# Fitting a minibinder to a DUF86 domain-containing protein

The surface covered by this binder was a mostly helical patch on a bacterial DUF86 domain-containing protein. Acidic and basic side chains lay among hydrophobic ones, and a short loop joined two of the helices.

The target sequence: MVDKSLILRRLTELDEYLKQMGEFSSVTREEYSRDWKVQRIVERTLQMMIETCADIANHIISDRGYRTPDNYGDTFLVLHENGALKNDLFEIMLKMARFRNIVVHQYDTVDEAIVIGILRNNLNNFTAYRDAILKILD

The starting minibinder, 68 residues long: NEREAFRERTGQELYEQYRDRPPEAISPQEAEIYEKEELEAFLAFLEADPEVSPEKVEALRRLIEAKQ

Co-folded model of the target and the binder:
């Protein structure tokens, strides 16, 4: 039995990050590129959201005895292999894991086209992830 | 099958986003987040468009070849 209260607390943190990101949902590419503070807030918050998703996945993987993942992206593949994530959501989460690796390993500016694309097109996918996790807790 | 369909849609979206941009179709950072098969679909859309420059096609081909 996975500790539901632990996972529910982590999902609440994810929801709070999503609320914070909503303040940036209409930021233009020009506004983003000119403001290093916005860049840091958005990049770091997205990183934390992705890491929260992976931490939740790792708790489930360990509790249910699924295969041990090799890396961040593999955590989401393990969930997909076991029916927790549908293909499209898994593919999106895999891209999020790759984005997190860019953020963690880059000293230079992250390509703002990637970040703006996530803000415009992918924030609701974190909500879909939360819903998928809630479904498998029961 | 679902993965192939998803990757084809992604390739088409990349084509629509980048076909009119200056000679680089996609940055190396952007290429890192996509699967090789998605970039190959993107390349196929570029190759089919006679208004796309050969330099842009070749630049993307080289990025794909460098991916493991």
């Amino acid at each position: 039995m996975v500790d539901k209260s632990l996972i529910l607390r982590r999902l609440t943190e994810l929801d709070e990050y999503l609320k914070q990101m909503g303040e940036f949902s209409s930021v233009t590419r020009e506004e983003y590129s000119r403001d290093w503070k916005v860049q840091r807030i958005v990049e770091r918050t997205l990183q934390m959201m992705i890491e929260t998703c992976a931490d939740i996945a790792n708790h489930i993987i360990s509790d249910r005895g699924y295969r041990t993942p090799d890396n961040y992206g593999d955590t989401f593949l393990v969930l997909h292999e076991n029916g927790a994530l549908k293909n499209d959501l898994f593919e999106i989460m895999l891209k999020m894991a790759r984005f997190r690796n860019i953020v963690v390993h880059q000293y230079d500016t992250v390509d703002e086209a990637i970040v703006i694309g996530i803000l415009r097109n992918n924030l609701n996918n974190f909500t879909a992830y939360r819903d998928a996790i809630l479904k498998i807790l029961d | 099958n679902e993965r192939e369909a998803f990757r084809e849609r992604t390739g088409q979206e990349l084509y629509e986003q980048y076909r009119d941009r200056p000679p680089e179709a996609i940055s190396p950072q952007e290429a890192e987040i996509y699967e090789k098969e998605e970039l190959e679909a993107f390349l196929a859309f570029l190759e089919a468009d006679p208004e796309v420059s050969p330099e842009k096609v070749e630049a993307l081909r080289r990025l794909i070849e460098a991916k493991q």

The binder's first helix lay against target Asp88 and Glu91, while its second ran from target Asp111 toward Arg98. Each variant was built on the best design so far, called the template, and compared with it. All structures and binding outcomes here came from computation, not from experiments.

## Along the first helix

Q17N shortened binder Gln17, a first-helix residue with no steady target contact, by one methylene group. With this mutation, the binder was predicted to bind far worse, and it could not be placed reliably on the target. The contacts offered no explanation for so large an effect.

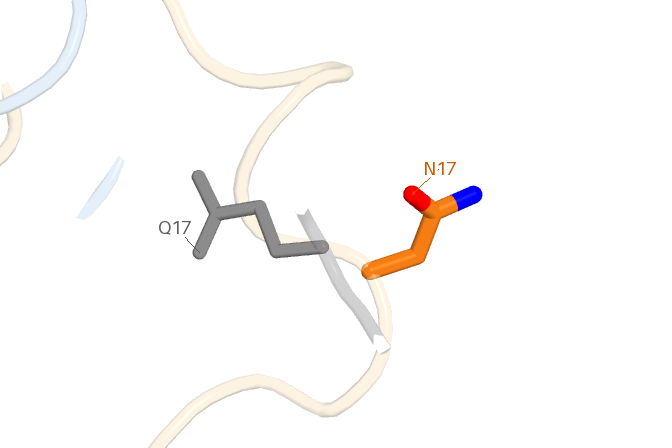
Q17N is overlaid on the template's pose, with the old side chain gray and the new one orange; target residues, blue in these close-ups, are too distant to appear. The close-ups each come from a single predicted structure, whose polar contacts are dashed; only those that persist from model to model count as bonds in the text.

E13Q swapped the acid of binder Glu13, a turn earlier and also without a steady partner, for a neutral amide. For this variant, the model expected binding to rise, and it became the template. Gln13 found no lasting partner either, although binder Glu30 stopped resting against target Asp111. Removing a negative charge may have helped an acidic binder approach a partly acidic surface.

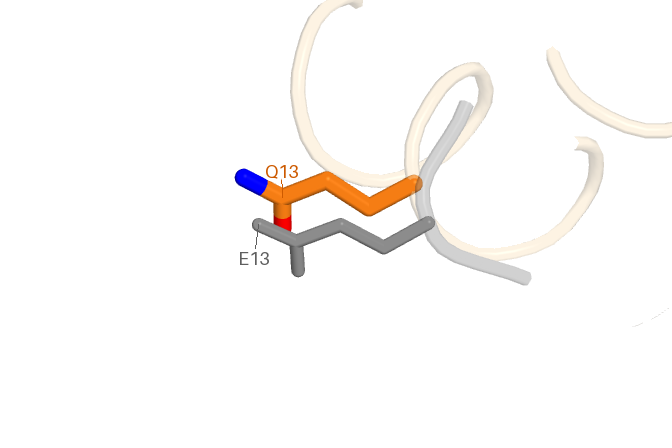
E13Q is shown with no target residue near enough to draw.

## The end of the second helix and its loop

I33V removed a carbon from binder Ile33, which nestled against target Lys95, Ile102 and Ile114 and hydrogen-bonded through its backbone to Arg98. In silico, affinity declined sharply relative to the template. No dependable binding pose emerged, suggesting that valine was too short to fill this largely hydrophobic site.

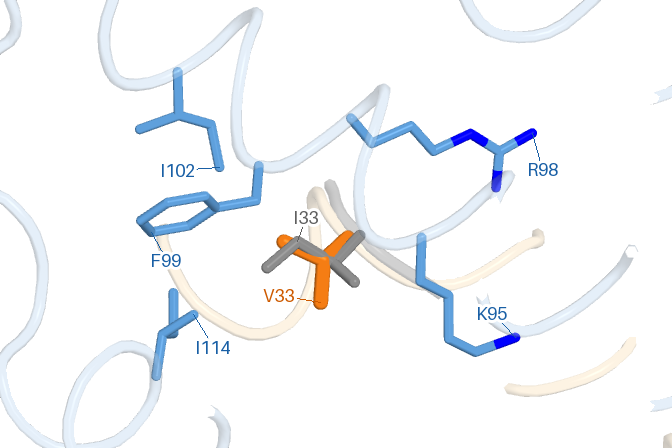
I33V is overlaid on the template's pose among target Lys95, Arg98, Phe99, Ile102 and Ile114.

E35D shortened binder Glu35, a loop residue that formed a salt bridge with target Arg98 while lying near the like charge of Glu91. In terms of predicted binding, the variant was inferior to the template. Asp35 kept both relationships, but binder Arg7 lost its salt bridge to target Glu91. Perhaps reaching Arg98 with a shorter acid required the binder to shift.

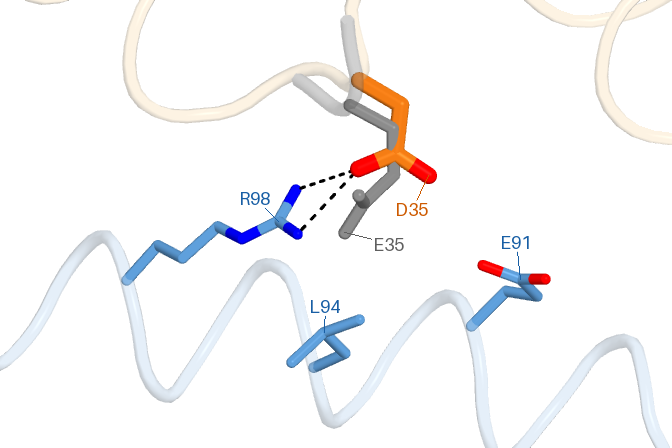
E35D appears beside target Glu91, Leu94 and Arg98.

E32D/I33A trimmed two neighbors in the binder's second helix: Glu32, which grazed target Arg98 and Ile102, and Ile33, which sat among Lys95, Ile102 and Ile114. With both mutations, the binder was expected to bind much less well, and its position became uncertain. Lost hydrophobic contact at position 33 was a plausible cause, but this variant could not separate the two changes.

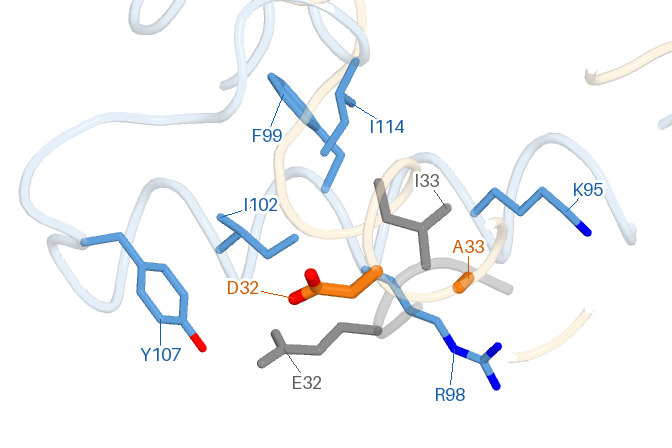
E32D/I33A is overlaid on the template's pose near target Lys95, Arg98, Phe99, Ile102, Tyr107 and Ile114.

## Across the binding face

F6G removed the side chain of binder Phe6, whose ring reached from the first helix to target Asp88 and Glu91. The model expected binding to fall steeply and found no convincing arrangement of the complex. Glycine probably cost a broad contact surface, and its flexibility may also have loosened the helix.

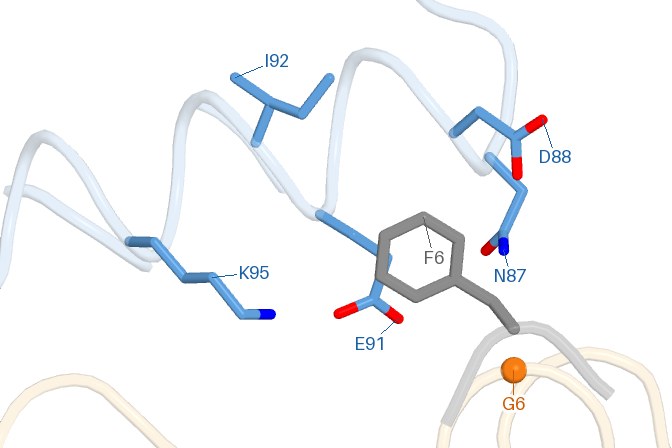
F6G is shown with target Asn87, Asp88, Glu91, Ile92 and Lys95.

Q29A cut back binder Gln29 in the second helix. The glutamine touched target Ile102, Val110 and Asp111 and hydrogen-bonded to the backbone of Thr109 and Asp111. Computed affinity dropped far below the template's, with no trustworthy pose. Alanine's methyl group cannot form hydrogen bonds, so the binder likely lost its hold on the target loop.

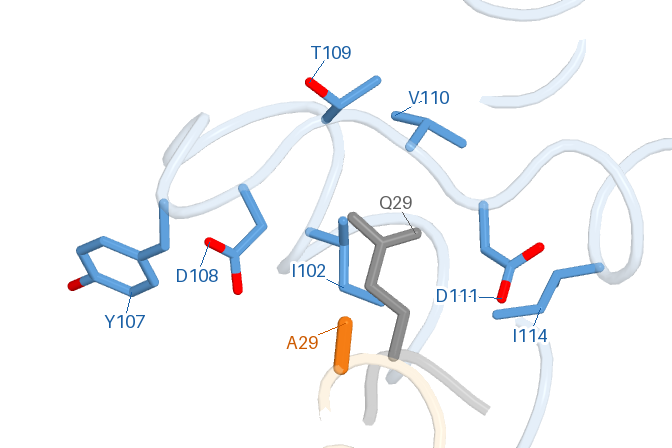
Q29A faces target Ile102, Ile114 and the stretch from Tyr107 to Asp111.

Y34E put an acid in place of binder Tyr34, a loop residue that leaned on target Lys95. As modelled, this made the binder far inferior to the template and left its placement unresolved. A glutamate might in principle pair with lysine, but the ring's broad contact apparently suited this spot better.

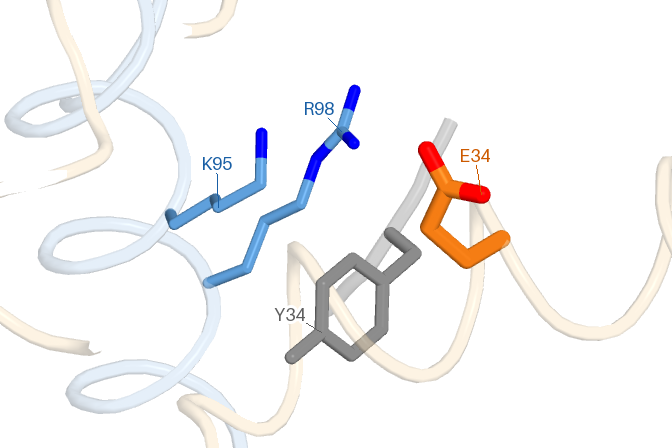
Y34E is overlaid on the template's pose beside target Lys95 and Arg98.

E32D, now on its own, shortened the binder glutamate that brushed target Arg98 and Ile102. With this change alone, the binder was predicted to bind far worse, again without a reliable pose. Such light contacts hardly explained the loss. Aspartate favors helices less than glutamate does, so it may have unsettled the helix carrying Gln29 and Ile33.

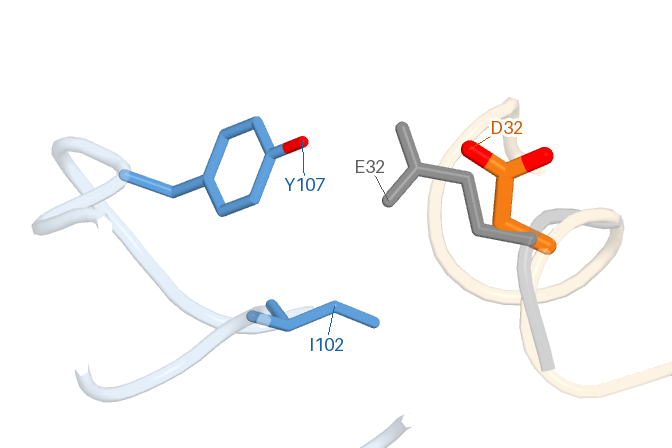
E32D is overlaid on the template's pose near target Ile102 and Tyr107.

## Around target Ile114

E30L gave a hydrophobic side chain to binder position 30, where a second-helix glutamate touched target Ile114 and sat close to the negative Asp111. The model expected binding to rise substantially, and the mutation was carried forward.

Leu30 kept the Ile114 contact without the charge conflict. In the binder's first helix, Gln13 now met target Asn121, Gln17 met Gly117, and Tyr18 hydrogen-bonded to Asp111, while Glu2 left target Asn87. Relieving the repulsion probably let the binder settle closer on this side.

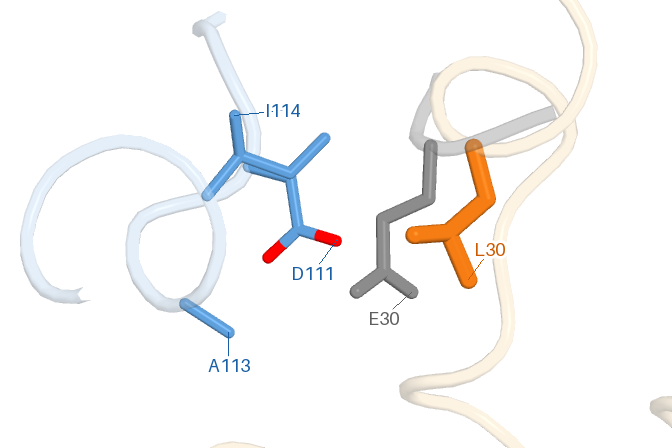
E30L is shown with target Asp111, Ala113 and Ile114.

I33V was tried on this new template, where binder Ile33 touched target Lys95, Arg98, Phe99, Ile102 and Ile114. In silico, affinity declined greatly. Val33 reached only Lys95 and Ile114 and lost the backbone hydrogen bond to Arg98. Binder Phe6 and Arg7 also lost contacts around target Glu91. Binder Gln13, Gln17 and Tyr34 gained interactions, but these apparently could not offset an underfilled site.

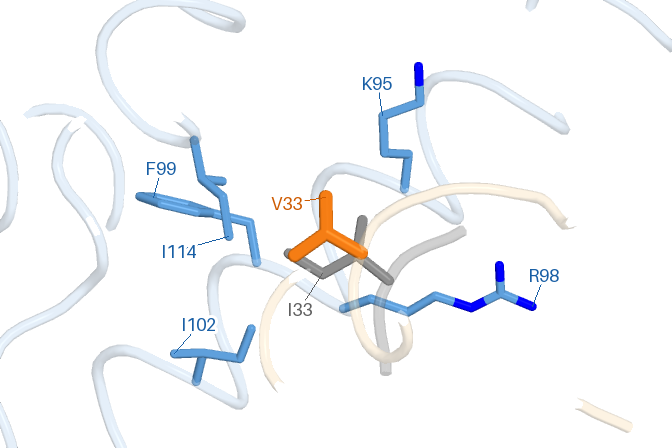
I33V sits among target Lys95, Arg98, Phe99, Ile102 and Ile114.

## The first helix and the loop beyond it

F6Y/R7K added a hydroxyl to binder Phe6, which lay against target Asp88, Glu91 and Ile92, and replaced binder Arg7, a salt-bridge partner of Glu91. For binding the target, the pair was predicted to be inferior to the template. Tyr6 kept the ring contacts and hydrogen-bonded to target Lys95, but Lys7 had no steady partner and binder Glu38 no longer rested against Lys95. Either mutation could have been responsible.

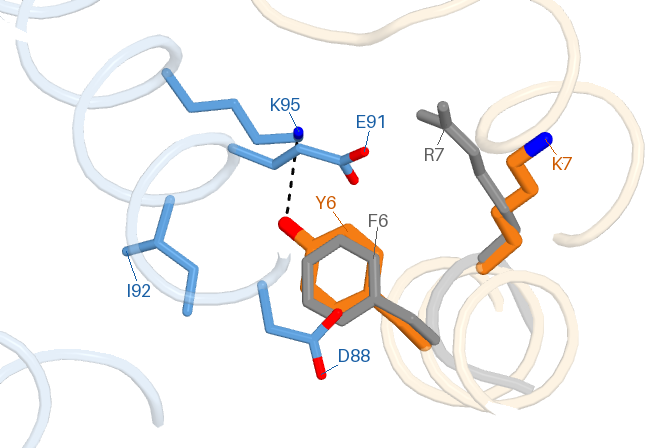
F6Y/R7K appears with target Asp88, Glu91, Ile92 and Lys95.

S27Q lengthened binder Ser27, a loop residue in light contact with target Asp111. With glutamine there, the binder was expected to bind worse. Gln27 made no lasting contact, suggesting that the longer side chain carried its polar group away from a partner that serine could reach.

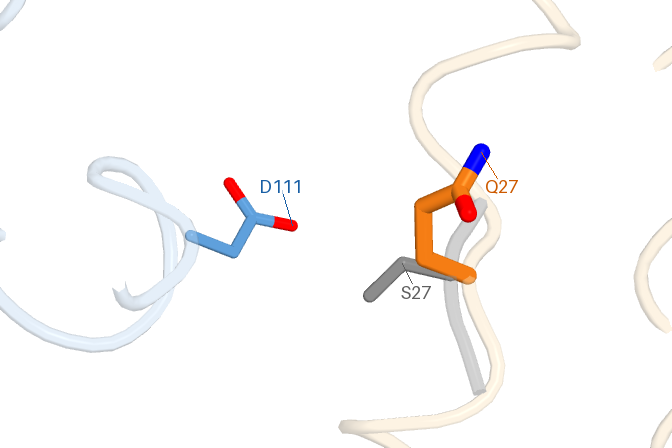
S27Q is shown beside target Asp111.

Q17N returned in a template where binder Gln17 lay against target Ile116 and Gly117. The model expected binding to rise, and this variant became the template. Asn17 hydrogen-bonded to the backbone of target Ala113.

The gain came although binder Arg7, Tyr18 and Leu30 lost their respective links to target Glu91, Asp111 and Ile114, and binder Glu35 moved near Glu91. The same mutation had fared very badly in the starting design, so the intervening E13Q and E30L may have positioned the helix where a shorter amide could be useful.

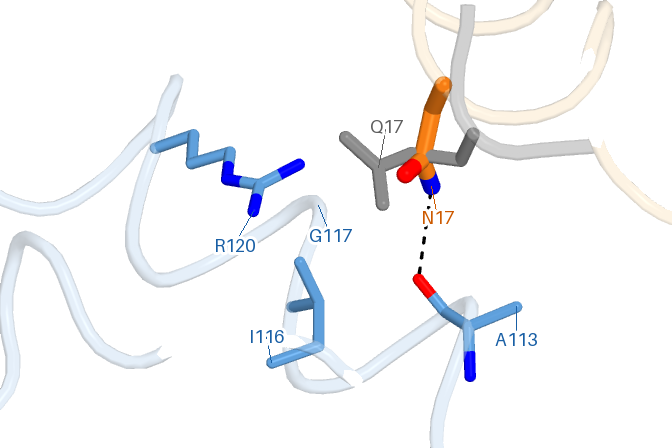
Q17N appears with target Ala113, Ile116, Gly117 and Arg120.

## Around target Lys95

I33V was next tested alongside Asn17, with binder Ile33 still surrounded by target Lys95, Arg98, Phe99, Ile102 and Ile114. Computed affinity fell far below the template's. Val33 preserved the backbone hydrogen bond to Arg98 but otherwise touched only Lys95. Since that bond survived, lost side-chain contact looked like the common reason for valine's poor showing.

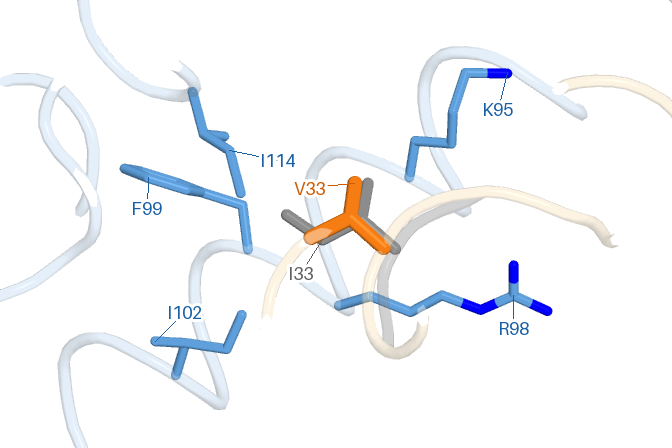
I33V is drawn with target Lys95, Arg98, Phe99, Ile102 and Ile114.

E38L replaced binder Glu38, a third-helix residue that formed a salt bridge with target Lys95 near the like charge of Glu91. In predicted binding, the variant was inferior to the template. Leu38 found no steady contact, although binder Glu35 moved clear of target Glu91. Unlike E30L, this swap sacrificed a salt bridge, which probably outweighed any relief from repulsion.

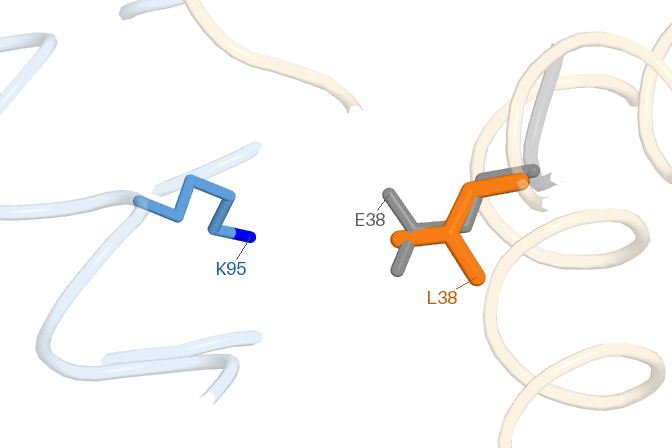
E38L is shown beside target Lys95.

T10Q/K56L changed binder Thr10 in the first helix and Lys56 in the fourth, neither in steady contact with the target. With both mutations, the binder was predicted to bind better, and both were kept. Gln10 reached target Lys95, while Leu56 stayed unengaged. Binder Asp20 gained a salt bridge to target Arg29, and binder Glu35 moved away from Glu91. Gln10 offered the more direct explanation, but neither mutation was tested alone.

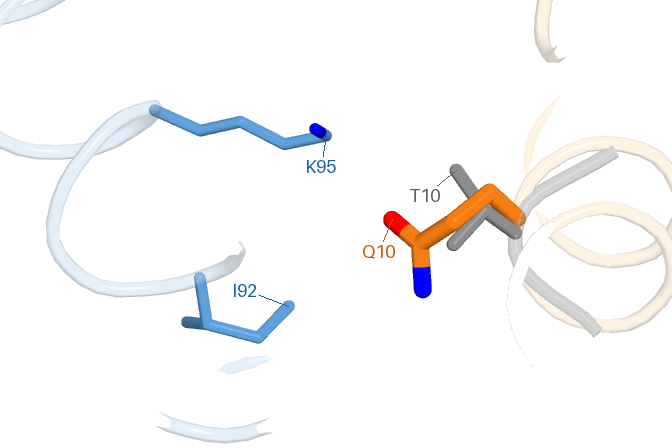
T10Q appears with target Ile92 and Lys95.

## The center and rim of the patch

Q13S/I33W shrank binder Gln13, which touched target Asn121, and enlarged binder Ile33, in its site between target Lys95, Arg98, Phe99, Ile102 and Ile114. The model expected binding to fall sharply and could not settle on a pose. Tryptophan may have been too bulky for the site, though the serine could also have contributed.

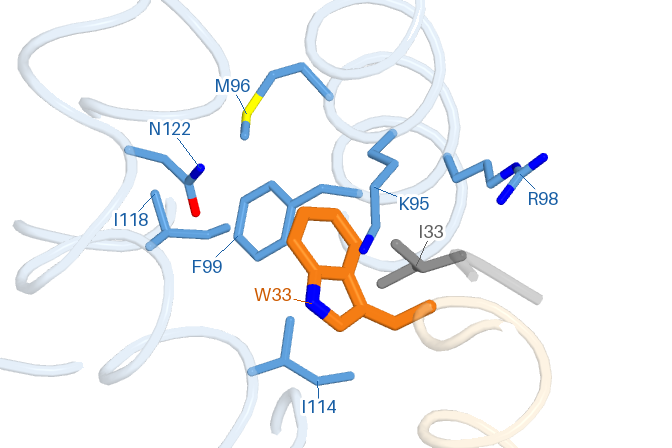
I33W is shown among target residues including Lys95, Arg98, Phe99 and Ile114.

S27D introduced an acid at binder Ser27, whose loop position by now allowed a hydrogen bond to target Asp111. In silico, affinity declined relative to the template. Asp27 touched Asp111, but the hydrogen bond gave way to two neighboring negative charges, a likely source of the loss. Elsewhere, binder Leu30 regained target Ile114, while binder Gln10 lost Lys95.

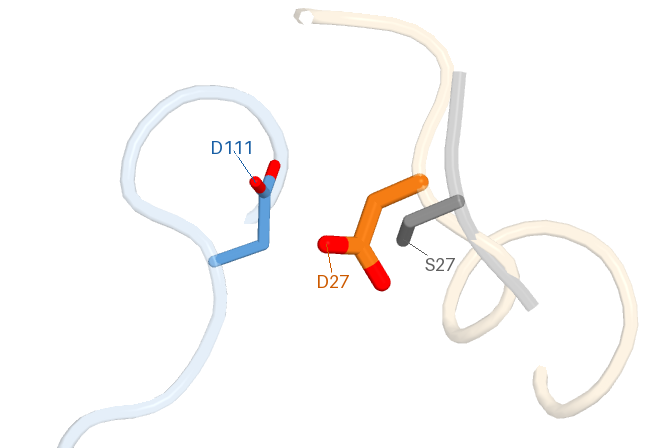
S27D is drawn next to target Asp111.

## The whole interface

The best design overall carried T10Q/E13Q/Q17N/E30L/K56L. It had a confidently modelled interface and was predicted to bind far better than the starting binder.

Its sequence: NEREAFRERQGQQLYENYRDRPPEAISPQLAEIYEKEELEAFLAFLEADPEVSPELVEALRRLIEAKQ

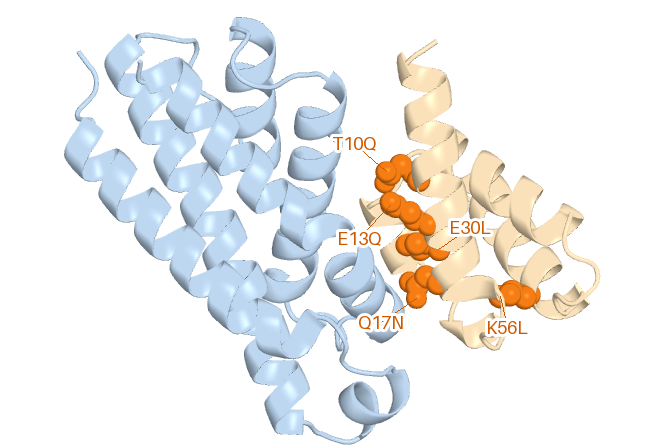
The final complex shows the target in pale blue and the binder in pale orange, with side chains that differ from the start as orange spheres.

The predictions favored preserving the binder's central contacts. Position 33 needed isoleucine to fill the site around target Phe99, Ile102 and Ile114. Valine fell far short in every template tried, as did the paired variants containing alanine or tryptophan. Position 29 called for glutamine's amide against the target loop backbone, and positions 6 and 34 for aromatic rings against target Glu91 and Lys95, respectively. Glutamates at binder positions 35 and 38 suited target Arg98 and Lys95, and glutamate was preferred over aspartate at position 32.

Around those contacts, the predictions favored uncharged binder side chains: a small serine at 27, leucine at 30, glutamine at 13 and, with those in place, asparagine at 17. Glutamine at 10 was supported only together with leucine at 56. The changes to avoid were shrinking the central side chains, giving up the salt bridge to target Lys95, and placing negative charge beside target Asp111.